# Antibody Fv variants against the bacterial restriction system protein Mrr-like N-terminal domain-containing protein

Target sequence: MLGLFVISRWRLKRAVRQVIAIFRQNSALDKKTAKTIDELGLKPRGFTEGMFRGRDFKPHALNALVKAGIIKGTGDGRLYLAEDALMASGIEGRIYPH

Starting Fv, with VH and VL each numbered sequentially: VH: QVQLVQSGAEVKKPGSSVKVSCKASGGTFSNLKFSWVRQAPGQGLEWMGWIIPYNGETNYAQKFQGRVIITADESSNTAYMELNSLKSEDTAVYYCAKDPKGRFVGGLVVRLGYFGIWGQGTMVTVSS VL: DIVLTQTPLSLPVSLGDQASISCRSSQSLSFLDSSDDLHWYLQKPGQSPKLLIYKASERFSGVPDRFSGSGSGTDFTLKISRVEAEDLGVYFCSQDFFGISITFGAGTKLELK

Here is the predicted structure of the unmutated complex.
Amino acid sequence: MLGLFVISRWRLKRAVRQVIAIFRQNSALDKKTAKTIDELGLKPRGFTEGMFRGRDFKPHALNALVKAGIIKGTGDGRLYLAEDALMASGIEGRIYPH
Amino acid sequence: QVQLVQSGAEVKKPGSSVKVSCKASGGTFSNLKFSWVRQAPGQGLEWMGWIIPYNGETNYAQKFQGRVIITADESSNTAYMELNSLKSEDTAVYYCAKDPKGRFVGGLVVRLGYFGIWGQGTMVTVSS
Amino acid sequence: DIVLTQTPLSLPVSLGDQASISCRSSQSLSFLDSSDDLHWYLQKPGQSPKLLIYKASERFSGVPDRFSGSGSGTDFTLKISRVEAEDLGVYFCSQDFFGISITFGAGTKLELK
């Protein structure tokens, strides 16, 4: 029980760090610098690709960050990391190892 | 208004398989997440897994991993749940359910984890 | 997995009573400040479940305002301010693990004395 759940939660935390890093590396940090999912390399996996690589948690992490309002969208199909929302959330203190 | 209509009741022998269908009508199929939930007679609700038809991604509850296959056919707006190696304990009503309405944010289909729309249920009886 | 514990399992009432149902999570539901991913369903006899409350406190479309949800972290409550006959049935709480997996509580049967 603990091992499977803890592993999944740990993988999700790691994926959140990876997604934040991707947005920062691409300077996708406001509406002007927003990037598409393709430009960020976060394209949702297809059925066949998902069968072979089913352990990639970055799509789950992207979804969670958007639900939390930490990653925001533009009206023209781009995404950006709202650094002020991220800082206010305290998430970075909770997703890195202690 | 999106509606979910499921296939009819089935009677199966132990060791066989069942495939239940769930047809969506009155809405957009490809931006939805579909879940399968079962309920044994007199028991509570048990989540089995979900599918995102847009990209074919699935996730299964550990209890059903290796026995359940969830698929979708966008052309017919239909999701399927196949349960293999049936046992008498698998006697239950099988529901399909989906998020209320998908949202797009920057090209992402936002996945919701609560079920605003449920099918009518499909009774599957496993008896020798 | 996260275990949801509902109390009571059976709640006998008279029509017009206030009813209160508890759901306790074995772990805090907080992640990315989404601590409100707890949901409530009603299943009336012979029917499919119906969503009442999502994200701890948000009423779903068409749900009367006599239903209210509250709580955060590990402790959540559904209240019915004045029970009507149409409210009888089994109430389930549910959580979603960041959209990845779902669990349900065992249910609370709201029934007439």

All structures were modelled, and the effects on binding are estimates that no experiment has tested.

## The VL loops

The first variant, VL G99R, was predicted to diminish binding relative to the starting design, which remained the reference. VL Gly99, in CDR-L3, had made no stable target contact. The arginine variant could not be placed with confidence, leaving the cause uncertain.

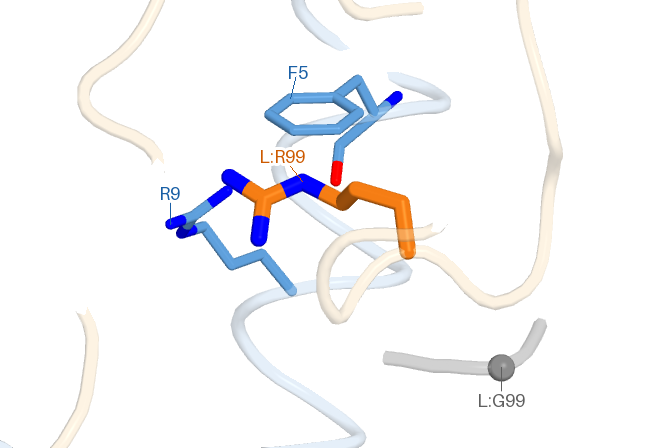
VL G99R overlaid on the earlier pose, with the old side chain in gray, the new one in orange and target Phe5 and Arg9 in blue. Only one of the repeated predictions is pictured each time, with dashes for its possible hydrogen bonds; the text counts only contacts that most of the models share.

VL L32I, in CDR-L1, was predicted to be deleterious and was dropped. The leucine had rested against target Val16, Ala64, Leu65 and Ile91. Isoleucine branches closer to the backbone and may fit this hydrophobic patch less well, although the variant yielded no reliable pose.

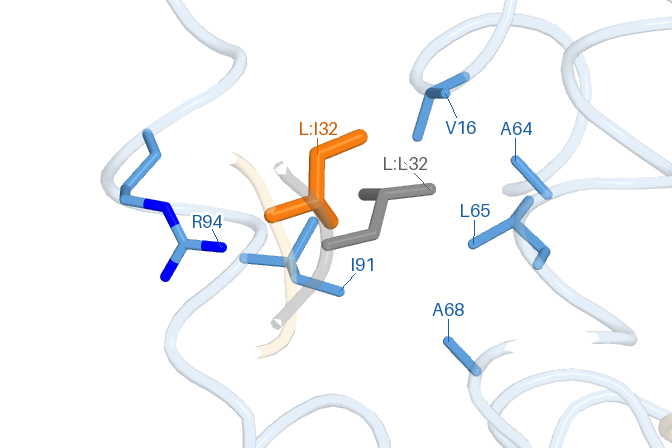
VL L32I overlaid on the earlier pose, with target Val16, Ala64, Leu65 and Ile91.

With VL I100M, in CDR-L3, predicted affinity increased, and this variant became the reference. Methionine kept the isoleucine's contacts with target Leu12 and His60 and added Phe57, plausibly because its flexible, unbranched chain reaches farther. Elsewhere, VH Leu108 gained target Ile37 and VL Phe31 exchanged target Val16 for Arg9, while VL Leu32 lost target Leu65.

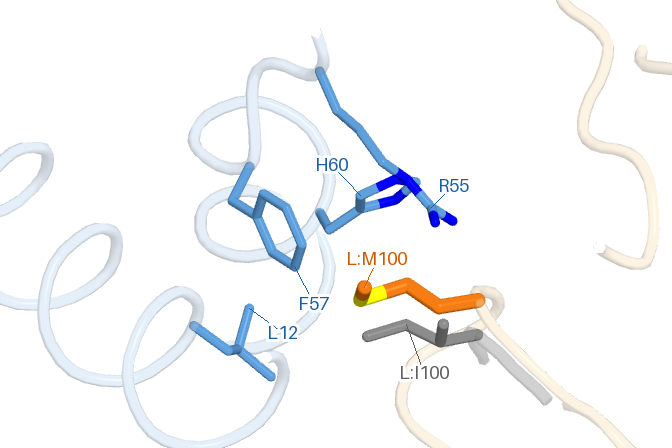
VL I100M with target Leu12, Phe57 and His60.

The modelled interface deteriorated with VL D37S, which was not retained. The CDR-L1 aspartate had formed a salt bridge with target Lys67, whereas the short, uncharged serine found no lasting partner. Contacts from VH Leu108 to target Ile37 and VH Arg111 to target His60 also lapsed, as did a backbone hydrogen bond between VL Leu32 and target Arg94, so the salt bridge may be only part of the explanation.

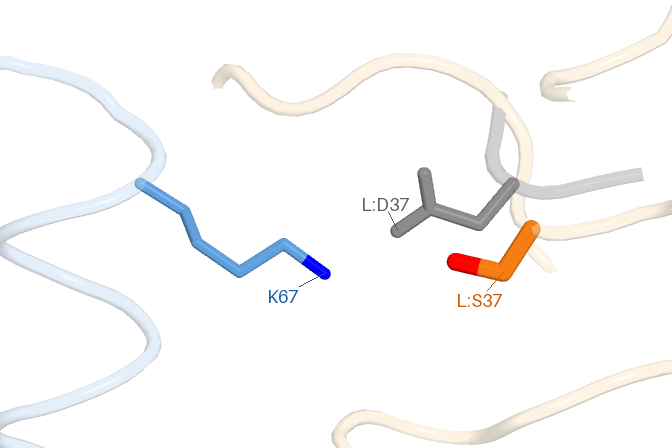
VL D37S with target Lys67.

VL M100F was predicted to be harmful, and methionine was kept. The pose shifted, taking this residue from target Leu12, Phe57 and His60 to Val66, Lys72, Gly73 and Leu79, while VL Ile2 and VL Gln27 lost target Phe5. The rigid ring may have been difficult to accommodate at the original site.

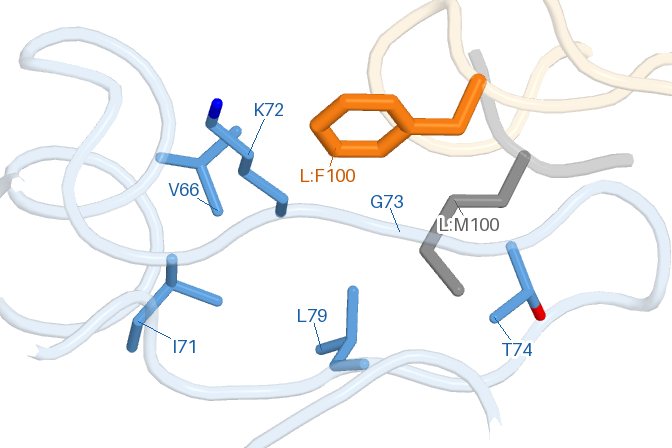
VL M100F with target Val66, Lys72, Gly73 and Leu79, the previous binder overlaid on the new pose.

## CDR-H3 and the neighbouring VL loops

The substitution VH L108F was predicted to boost binding and was carried into the reference. Like leucine, the CDR-H3 phenylalanine met target Ile37, Leu62 and Asn63, but it no longer reached Val66. VH Val110 also lost target Lys67, and VH Arg111 lost its hydrogen bond and packing with target His60. The ring may cover this largely nonpolar surface better, but the contacts alone do not account for the gain.

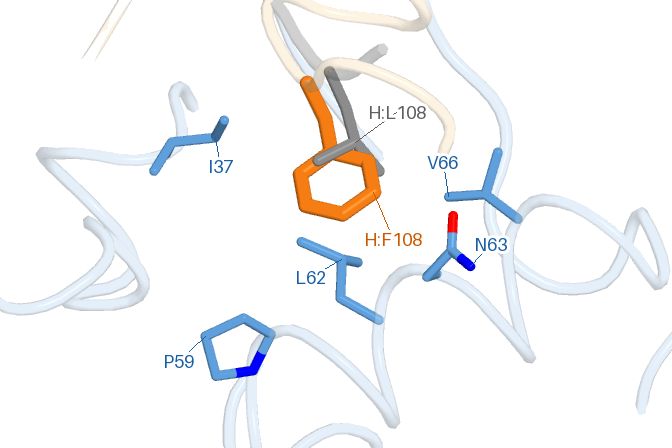
VH L108F with target Ile37, Leu62, Asn63 and Val66.

On this new background, VL G99R was predicted to be strongly deleterious and was discarded. Glycine and arginine both only grazed target His60. The adjacent VL Phe98 gained target His60 and Ala61, but VL Phe31 lost target Arg9 and VL Leu32 lost target Val16. Both tests of this substitution were consistent with CDR-L3 needing glycine's small size or backbone freedom.

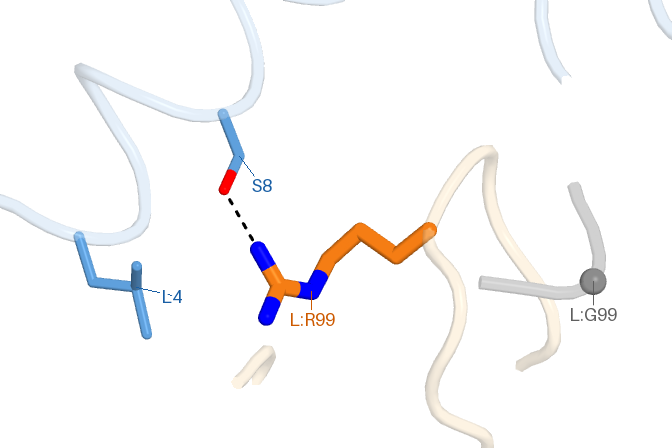
VL G99R with target Leu4 and Ser8, the previous binder overlaid on the new pose.

Predicted affinity decreased sharply with VL F31P, leaving the reference unchanged. The CDR-L1 phenylalanine had lain along target Arg9, Leu12 and Lys13, whereas proline met only Arg94. VL Phe97 gained target Ser8, but the backbone hydrogen bond between VL Ser30 and target Arg9 disappeared. Proline probably both constrained the loop and removed a ring suited to the aliphatic portions of these helical residues.

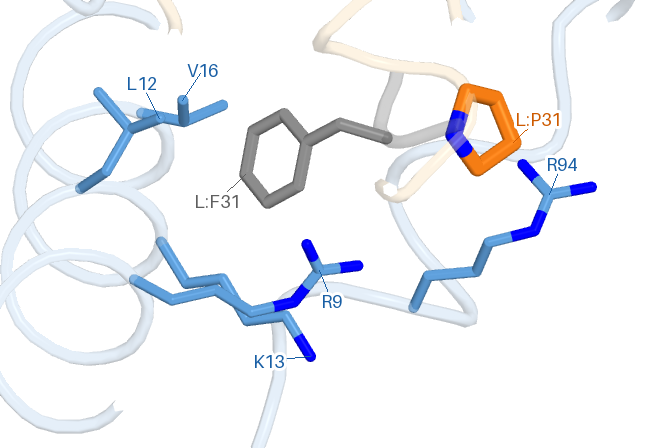
VL F31P with target Arg9, Leu12, Lys13 and Arg94.

VH R111L was predicted to diminish binding greatly and was set aside. Both arginine and leucine touched target Asn63 and formed a backbone hydrogen bond with it, so the contacts left the loss unexplained. Arginine's charge or length may matter at this CDR-H3 position.

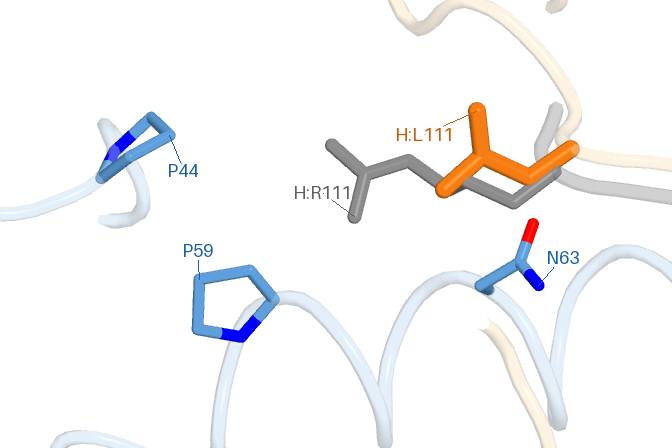
VH R111L with target Pro44, Pro59 and Asn63.

The reversion VL M100I made the modelled interface deteriorate markedly, so methionine stayed. In this reference it contacted target Ser8, Leu12, Phe57 and His60 and formed a backbone hydrogen bond with Arg55. Isoleucine retained only Phe57 and His60, although VL Phe31 gained target Ile95. Together with the phenylalanine variant, this suggested a preference for a long, pliable side chain.

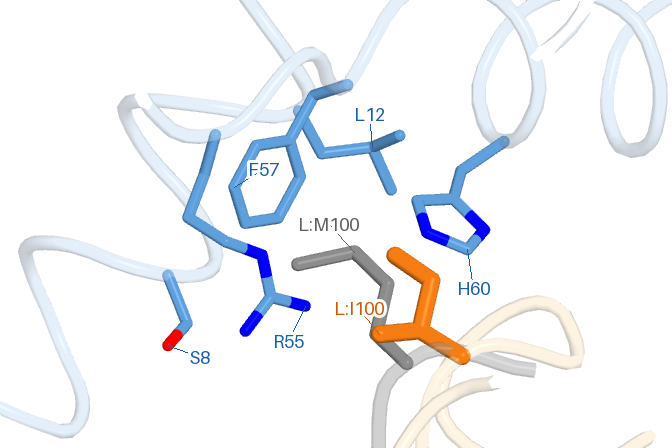
VL M100I with target Ser8, Leu12, Arg55, Phe57 and His60.

VH F108R was predicted to be very harmful and was not adopted. It put a charged side chain where phenylalanine had covered target Ile37, Leu62 and Asn63. The cost of burying that charge is a plausible reason, but the variant's pose was too uncertain to confirm it.

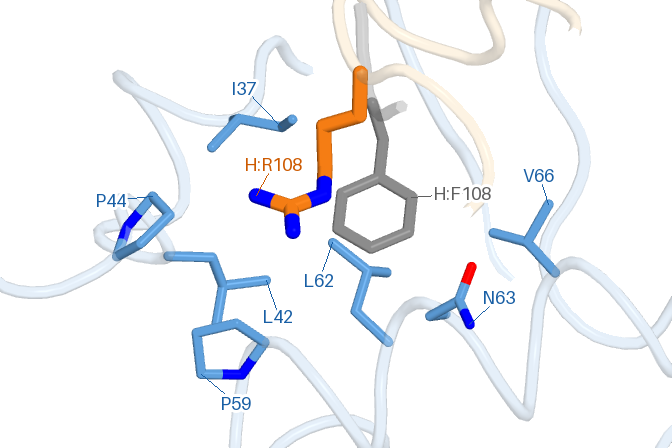
VH F108R with target Ile37, Leu62 and Asn63.

VL L32W was predicted to be beneficial, and the variant became the reference. Leucine had by then contacted only target Val16 and Ile91, whereas tryptophan also reached Ala64 and Leu65. Its broad indole ring presumably filled the patch better than either leucine or isoleucine. VH Gln62 gained target Leu4, and VL Phe98 gained a backbone hydrogen bond with target Asn63. The salt bridge between VL Asp37 and target Lys67 was lost, suggesting that it was dispensable on this background.

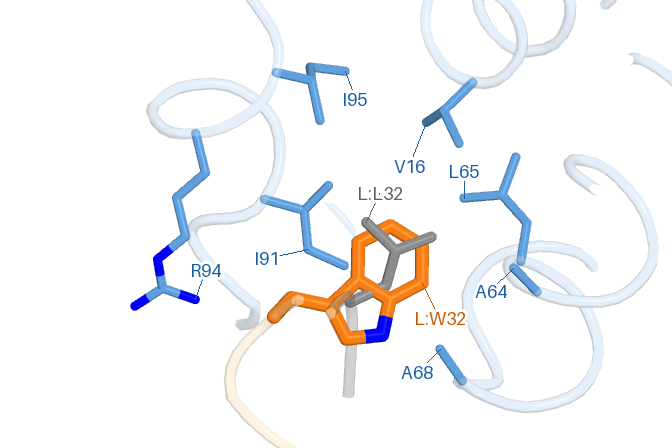
VL L32W with target Val16, Ala64, Leu65 and Ile91.

## The loop contacts with the target's strands and helices

With VH G106A, predicted affinity decreased substantially, and glycine was retained. This CDR-H3 residue had lightly brushed target Ile37, Gly73, Thr74 and the strand from Gly77 to Leu79. Alanine pressed against Gly77, Arg78 and Leu79, and VL Phe31 regained target Val16. Despite these added contacts, the methyl group may have crowded the strand or restricted the loop's conformation.

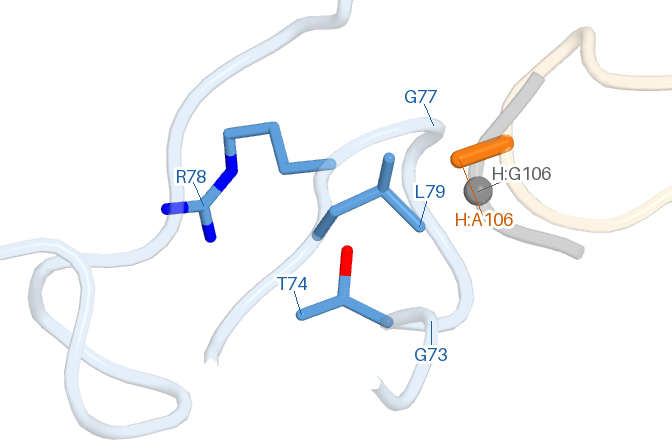
VH G106A with target Gly73, Thr74, Gly77, Arg78 and Leu79.

VH R111P was predicted to be highly deleterious and was dropped. Arginine had touched target Asn63 and formed a backbone hydrogen bond with it, while the proline variant gave no dependable pose. Proline lacks an amide hydrogen and could distort the loop. However, leucine had kept that bond and also fared poorly, pointing to a role for the arginine side chain itself.

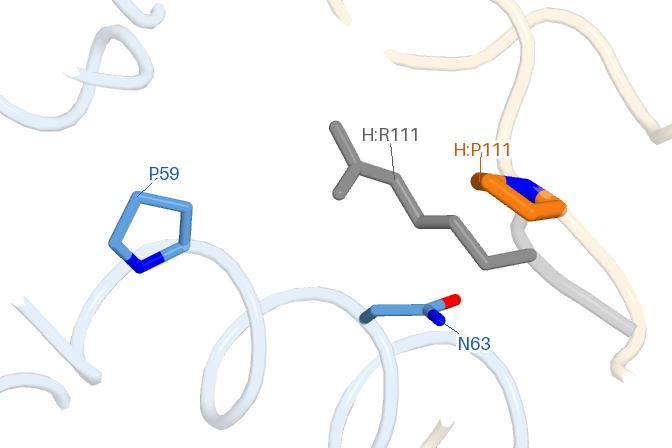
VH R111P with target Pro59 and Asn63.

VL F97L was predicted to diminish binding and was not carried forward. The CDR-L3 phenylalanine had spanned target Phe5, Arg9 and Leu12, whereas leucine only skimmed Phe5. VL Gln27 gained a hydrogen bond with target Arg9 and VL Phe31 engaged target Arg94, but VL Ser30 lost its backbone bond with target Arg9 and VL Trp32 lost target Val16. Leucine was probably too small to cover this face of the helix.

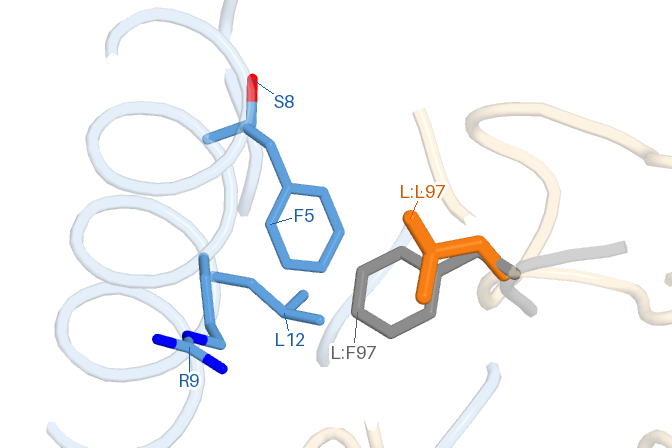
VL F97L with target Phe5, Ser8, Arg9 and Leu12.

## The interface as a whole

The best design combined VH L108F with VL L32W+I100M. Its interface was modelled with confidence, and its predicted affinity increased greatly over that of the starting Fv.

Final sequences: VH: QVQLVQSGAEVKKPGSSVKVSCKASGGTFSNLKFSWVRQAPGQGLEWMGWIIPYNGETNYAQKFQGRVIITADESSNTAYMELNSLKSEDTAVYYCAKDPKGRFVGGFVVRLGYFGIWGQGTMVTVSS VL: DIVLTQTPLSLPVSLGDQASISCRSSQSLSFWDSSDDLHWYLQKPGQSPKLLIYKASERFSGVPDRFSGSGSGTDFTLKISRVEAEDLGVYFCSQDFFGMSITFGAGTKLELK

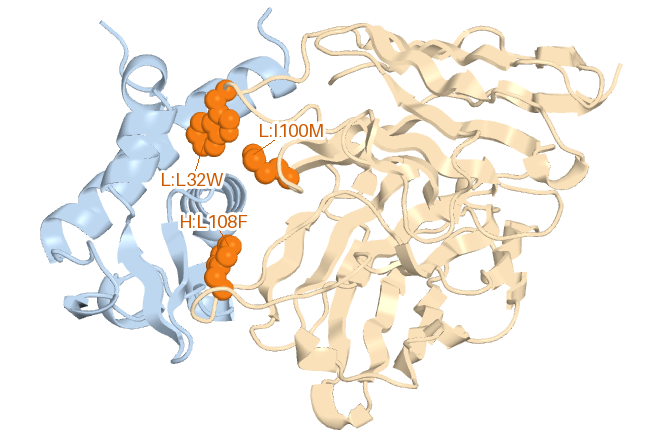
The final complex, with the target in pale blue, the binder in pale orange and the side chains that differ from the start as orange spheres.

The predictions favored hydrophobic side chains matched in shape to each site. VL Phe31 and VL Phe97 supplied aromatic rings along the target helix bearing Phe5, Arg9, Leu12 and Lys13, and VL Trp32 spread across target Val16, Ala64, Leu65 and Ile91. Flexible VL Met100 suited target Leu12, Phe57 and His60, while VH Phe108 covered target Ile37, Leu62 and Asn63. Arginine was preferred at VH 111, beside target Asn63, and aspartate over serine at VL 37, although its salt bridge did not persist.

The models also favored keeping glycine at VH 106 and VL 99. They weighed against proline at VL 31 or VH 111, arginine at VH 108, isoleucine at VL 32 or VL 100, phenylalanine at VL 100, and leucine at VL 97 or VH 111. Added bulk or extra contacts were no guarantee of better predicted binding, which appeared to depend on each side chain fitting its patch of the target.